User: What is the target, and where does the binder sit?

Target: MDNTFRFLKGSKMTHPTTGITLEYLDKSDAVCFVLFNETKEKVILVKQFRPGPKNYEIEVCAGLIDGNEEPRVAAFRELKEETGYLEKDVTDIEEMPQGLYVSPGYTTERLYFFSARLKSDDIKPIEQSLDHGEEVEVVWVNVKDITKMSTDMKTILAVTYFQDKK

Starting binder: HRRSRDPNSPFGRALRRFRDLVDQYADEVRRSEGDDSPEAQEERANLQNQVQSAAFELIAALIEEQEEERQ

Advisor: The target is a Nudix hydrolase domain-containing protein. The site spans its M96–Y101 loop and the largely helical stretch from V143 onward, where a 71-residue minibinder lays two helices. All structures and binding effects here, however plausible, are computed rather than measured.

User: Would you keep the binder's Q52N mutant or drop it?

Advisor: Drop it; predicted binding suffers. Q52, in helix 2, rests against target P104. Asparagine has the same amide but is one carbon shorter and hardly reaches the proline, which may explain the loss.

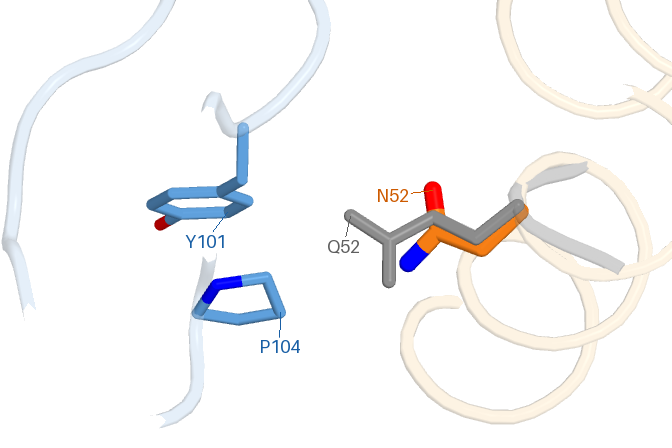
Q52N near target Y101 and P104, with the old side chain gray, the new one orange and target residues blue. Each close-up shows one of several predicted models, with close polar atoms joined by dashes; only those that persist from model to model count as bonds in the text.

User: How does R2L/R5Q/D23S alter the interaction?

Advisor: The predicted interaction is diminished. In the binder's N-terminal loop, L2 finds target E41 and K144 where arginine had no steady partner, while Q5 loses a faint contact with target D164. Helix 1 position 23 grazes target P97 either way. No single substitution can be blamed.

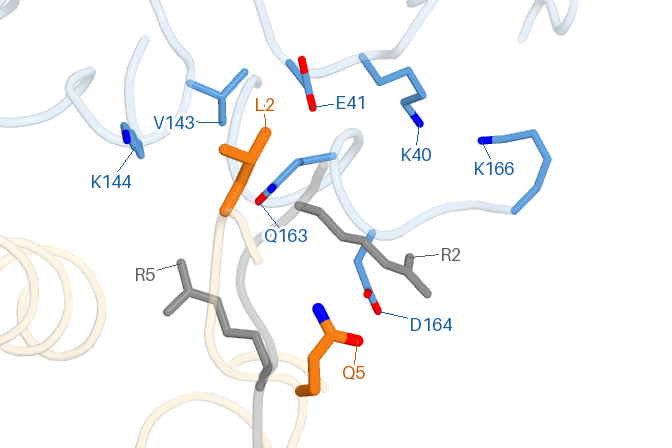
R2L and R5Q, with target residues including E41, K144 and D164.

User: Could R19K give the binder a tighter hold?

Advisor: No, the modelled hold stays similar. R19, in helix 1, lies against target Y161 and hydrogen-bonds to its backbone. Lysine keeps the packing and trades that bond for a salt bridge to target D164, apparently an even exchange. The starting design stays.

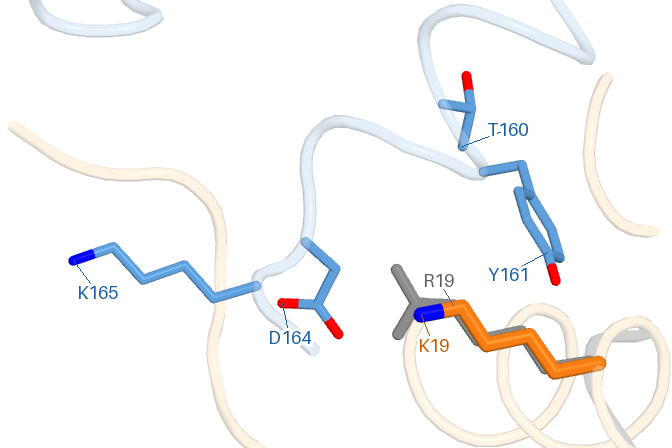
R19K beside target Y161 and D164.

User: Is D23G/Q52V/R70M one to keep?

Advisor: Drop it; predicted binding suffers badly, and the model cannot place the binder reliably. D23 and helix 2's R70 only brushed target P97 and K148, while Q52 leaned on target P104. Glycine and valine both favor helices less than the residues they replace, a possible cause.

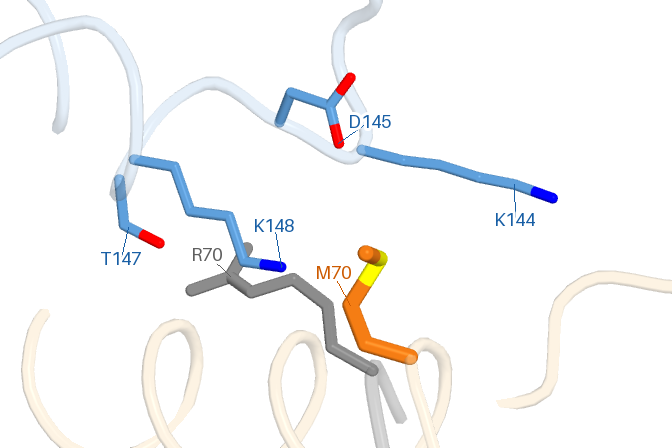
R70M near target D145 and K148.

User: State how R5T/V29K/R70Y changes the interaction.

Advisor: It is predicted to weaken. Y70 gains hydrogen bonds to target D145 and K148, but binder Q66 loses backbone bonds to target V143 and T147, and T5 has no steady partner. In helix 1, K29 still meets target Q98, as valine did, but brings positive charge near target R110. Repulsion and lost bonds may outweigh the gains.

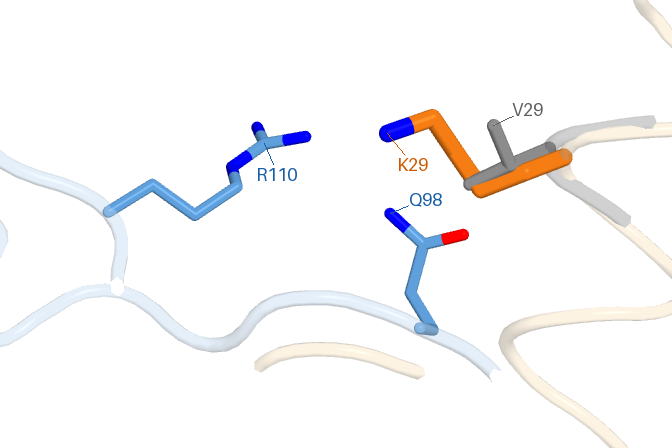
V29K beside target Q98 and R110.

User: Could R2I tighten the hold?

Advisor: No, the computed hold is about the same, so it is not kept. Isoleucine settles against target Q163, where arginine had no lasting contact. Such a contact from a probably flexible tail seems worth little.

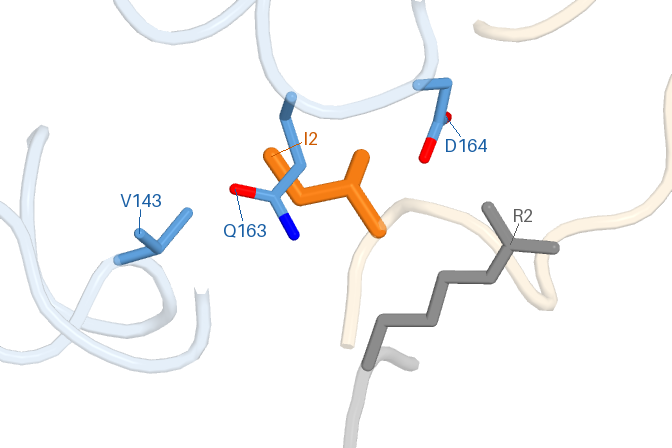
R2I near target Q163, with the old binder laid onto the new pose.

User: Would you keep or drop R5F/Q48S?

Advisor: Keep it; predicted binding improves, making this the best design so far. F5 lies against target D164, which arginine only grazed, and binder L15 now meets target T160. In helix 2, the shorter S48 largely gives up glutamine's contact with target Y101. The ring's broad surface plausibly helps, though the substitutions are not tested separately.

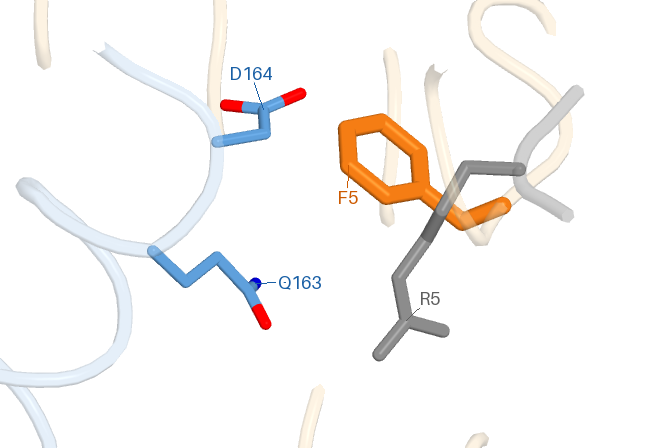
R5F beside target Q163 and D164.

User: What does A26L do to the interaction?

Advisor: It greatly diminishes it in the prediction, leaving no dependable bound arrangement. A26, in helix 1, sits against target P97. A methyl group fits there, and leucine probably demands more room than the proline allows.

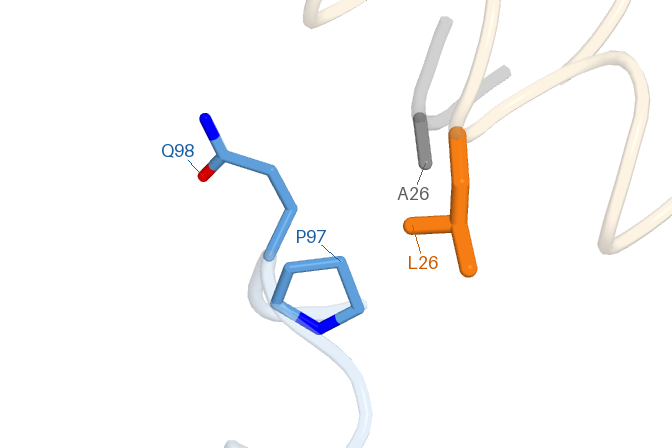
A26L beside target P97 and Q98.

User: Could L15F/F18Y/L58Y give a tighter hold?

Advisor: No, a far looser one is predicted, with no trustworthy placement. Binder L15 (helix 1) and L58 (helix 2) both touched target T160, while F18 nestled among target L100, L157 and Y161. Every replacement is bigger, and the tyrosines bring hydroxyls to a mostly nonpolar patch, so crowding or buried polarity may be responsible.

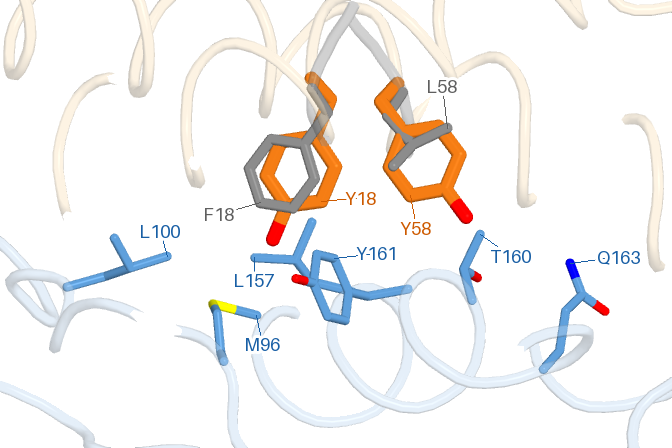
F18Y and L58Y near target L157, T160 and Y161, with the mutant laid onto the earlier design's pose.

User: Keep V51A, or drop it?

Advisor: Drop it; modelled binding suffers. V51, in helix 2, makes a hydrophobic contact with target L100. Alanine appears too short to maintain it.

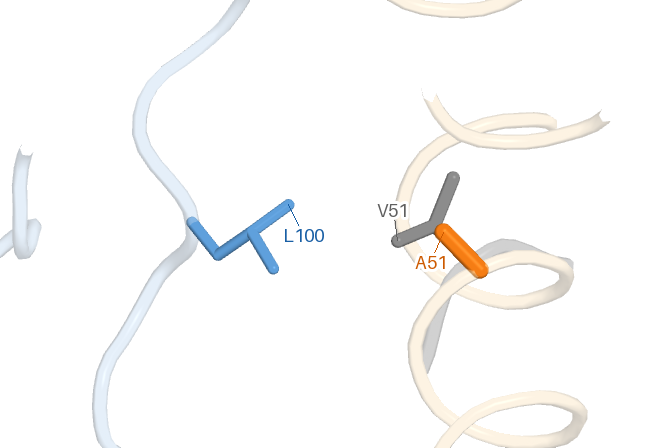
V51A beside target L100.

User: How does H1W/L58Q affect the interaction?

Advisor: It is expected to weaken. At the binder's tip, W1 rests on target K165, whereas histidine skimmed target K166. Q58 replaces leucine's packing on target T160 with a hydrogen bond, and binder L62 loses touch with that threonine. The bond may not repay the lost nonpolar contact, though W1 could contribute.

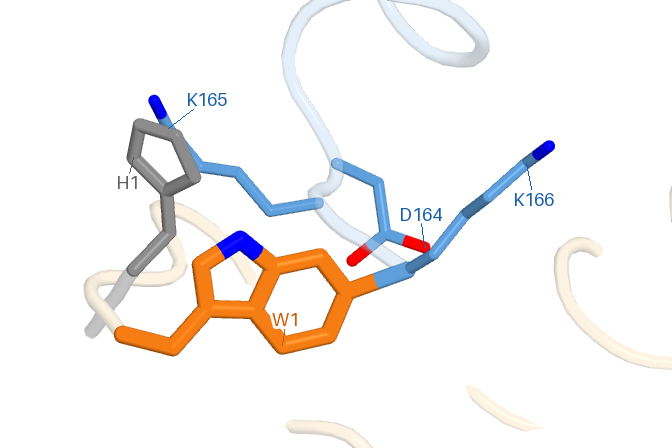
H1W near target K165 and K166.

User: Could R2N/Q52N/L62R strengthen the hold?

Advisor: Yes, a tighter hold is predicted, and this becomes the best design so far. In helix 2, L62 lay against target T147 and T160; arginine instead runs along target I156 and hydrogen-bonds to T160 and Q163. N2 has no steady contact, and N52 gives up the bond glutamine had by now formed to target Y101's backbone. Since Q52N alone was unfavorable earlier, R62 is the likeliest contributor, though it is not isolated.

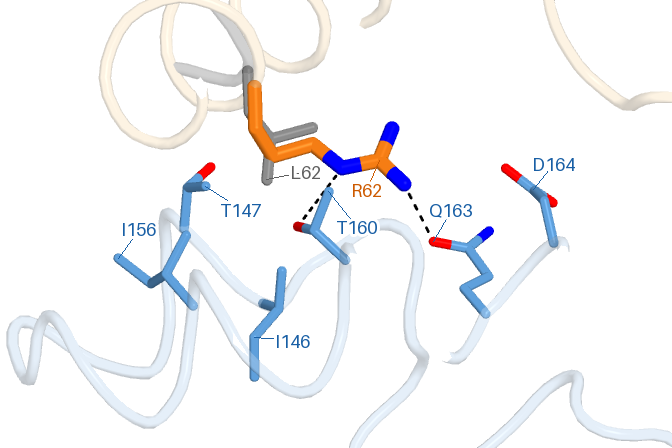
L62R among target I156, T160 and Q163.

User: Would you keep R19A/Y25F?

Advisor: Drop it; computed binding suffers. A19 loses arginine's backbone bond to target Y161 and most of its packing there and on K165. In helix 1, F25 covers target Q98 and L100 just as tyrosine did. That points toward position 19, without excluding a role for the missing hydroxyl.

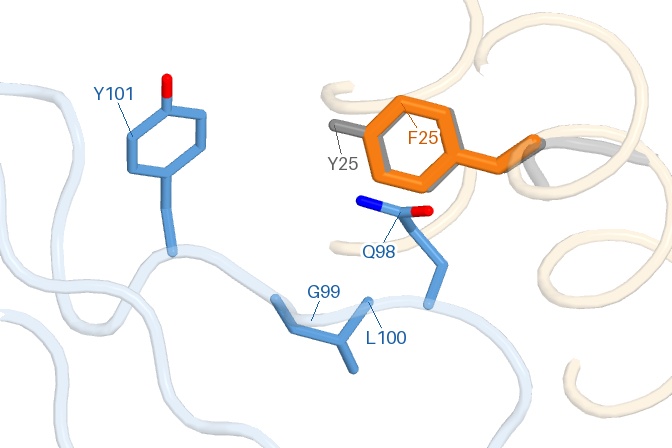
Y25F beside target Q98 and L100.

User: State how F11L alters the interaction.

Advisor: The predicted interaction is enhanced, so this is now the best design so far. In helix 1, L11 only skims target T160, where phenylalanine packed. However, binder F5 now reaches target T160 and Q163, and binder L15 meets target Y161. The smaller side chain may let its neighbors settle closer.

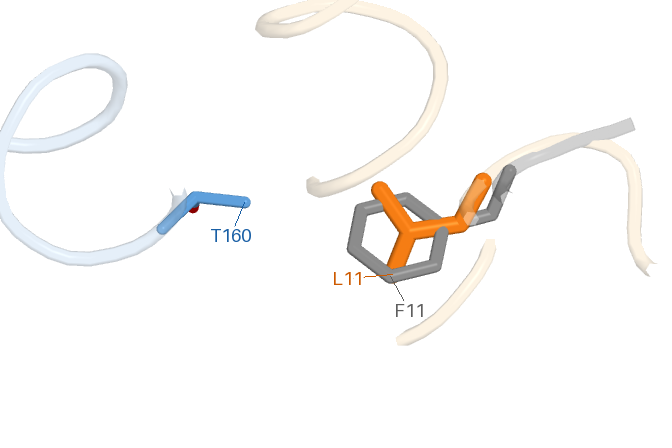
F11L beside target T160.

User: Could R62E/Q66K make the hold tighter?

Advisor: No, the modelled hold is much looser. E62 retains target I156 and T160 but loses arginine's hydrogen bonds to Q163 and the V143 backbone. Q66, in helix 2, bonded to the backbone of target V143, K144, I146 and T147, and to T147's side chain; lysine merely touches K144. An amide both donates and accepts hydrogen bonds, while lysine only donates, so dismantling this network probably matters.

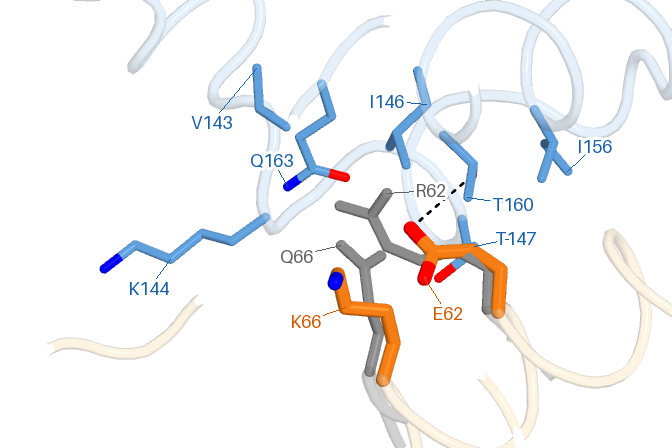
R62E and Q66K near target V143, K144, T147 and Q163.

User: Is I59P worth keeping?

Advisor: Drop it; predicted binding suffers. I59, in helix 2, contacts target M153, I156 and L157. Proline loses M153, and binder Q66 also loses some contacts. Lacking a backbone NH, proline may distort the helix.

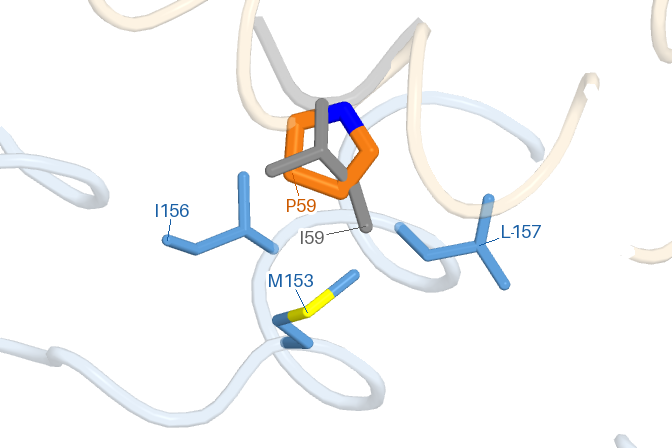
I59P among target M153, I156 and L157.

User: How does N2S/L15V/R62Q change the interaction?

Advisor: The predicted interaction is essentially unaltered, so the best design so far stands. S2 picks up target K165, while the shorter V15 keeps target D164 but loses Y161. Q62 gives up the V143 backbone bond, adds packing on target T147 and still bonds to T160 and Q163. Positive charge there seems dispensable, although the substitutions could offset one another.

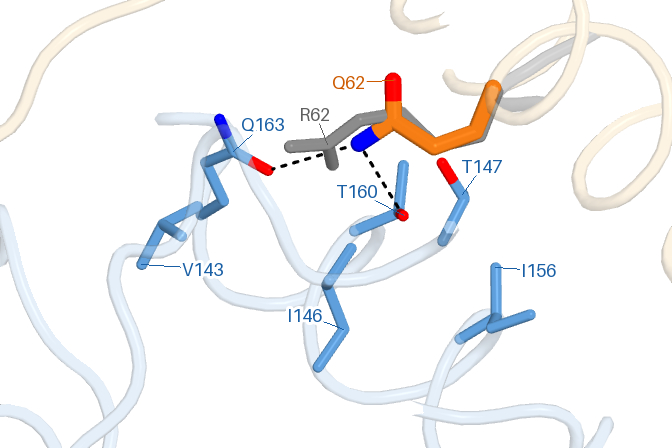
R62Q among target T147, T160 and Q163.

User: Could L11N/Y25K/I59W give a tighter hold?

Advisor: No, the expected hold is far looser, and no convincing complex emerges. L11 had scarcely touched target T160, Y25 covered target Q98 and L100, and I59 fitted against target M153, I156 and L157. Tryptophan may overfill that patch and lysine may replace the ring poorly, but the cause is unresolved.

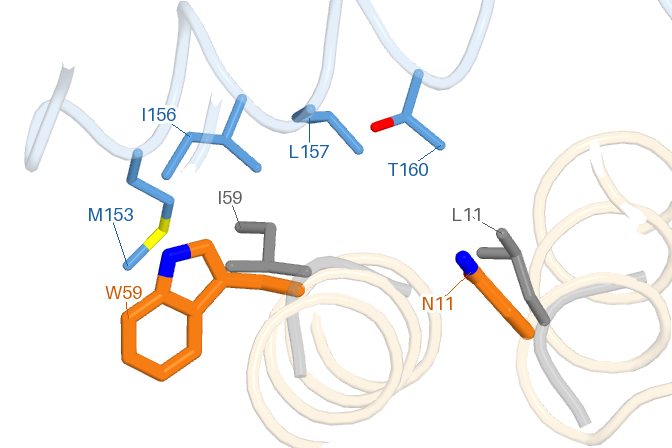
I59W and L11N near target M153, I156, L157 and T160.

User: Which design is best overall?

Advisor: The one carrying R2N/R5F/F11L/Q48S/Q52N/L62R, which has a confidently modelled interface and is predicted to bind far better than the start.

Final binder: HNRSFDPNSPLGRALRRFRDLVDQYADEVRRSEGDDSPEAQEERANLSNQVNSAAFELIAARIEEQEEERQ

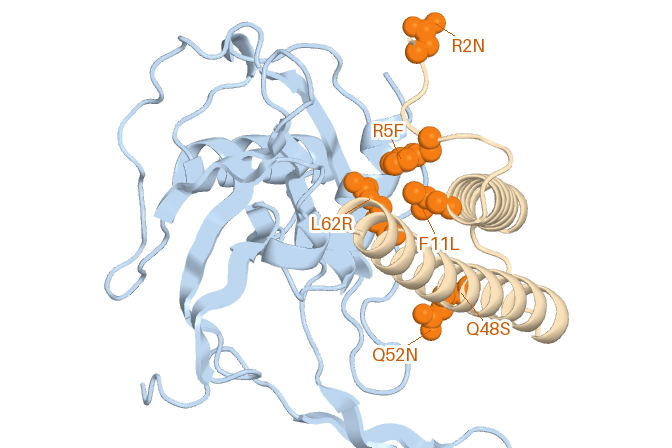
The final complex, with the target pale blue, the binder pale orange and side chains that differ from the start as orange spheres.

User: What does this target want from a binder?

Advisor: The predictions favor a closely fitted nonpolar center. Binder F18, V22, Y25, V51, A55, F56, L58 and I59 cover target M96, P97, L100, M153, I156 and L157. Position 26 favors a small side chain against target P97, while 51 favors more than alanine. Leucine is preferred to phenylalanine at 11, alongside an aromatic at 5.

Around that center, they favor long polar side chains: arginine or lysine at 19 for target Y161 and D164, arginine or perhaps glutamine at 62 for T160 and Q163, and glutamine at 66 for the backbone around V143–T147.

They disfavor proline at 59 and, less certainly because these came in combinations, extra bulk in the center, a polar residue at 58, positive charge near target R110 and disruption of the hydrogen bonds from 62 and 66.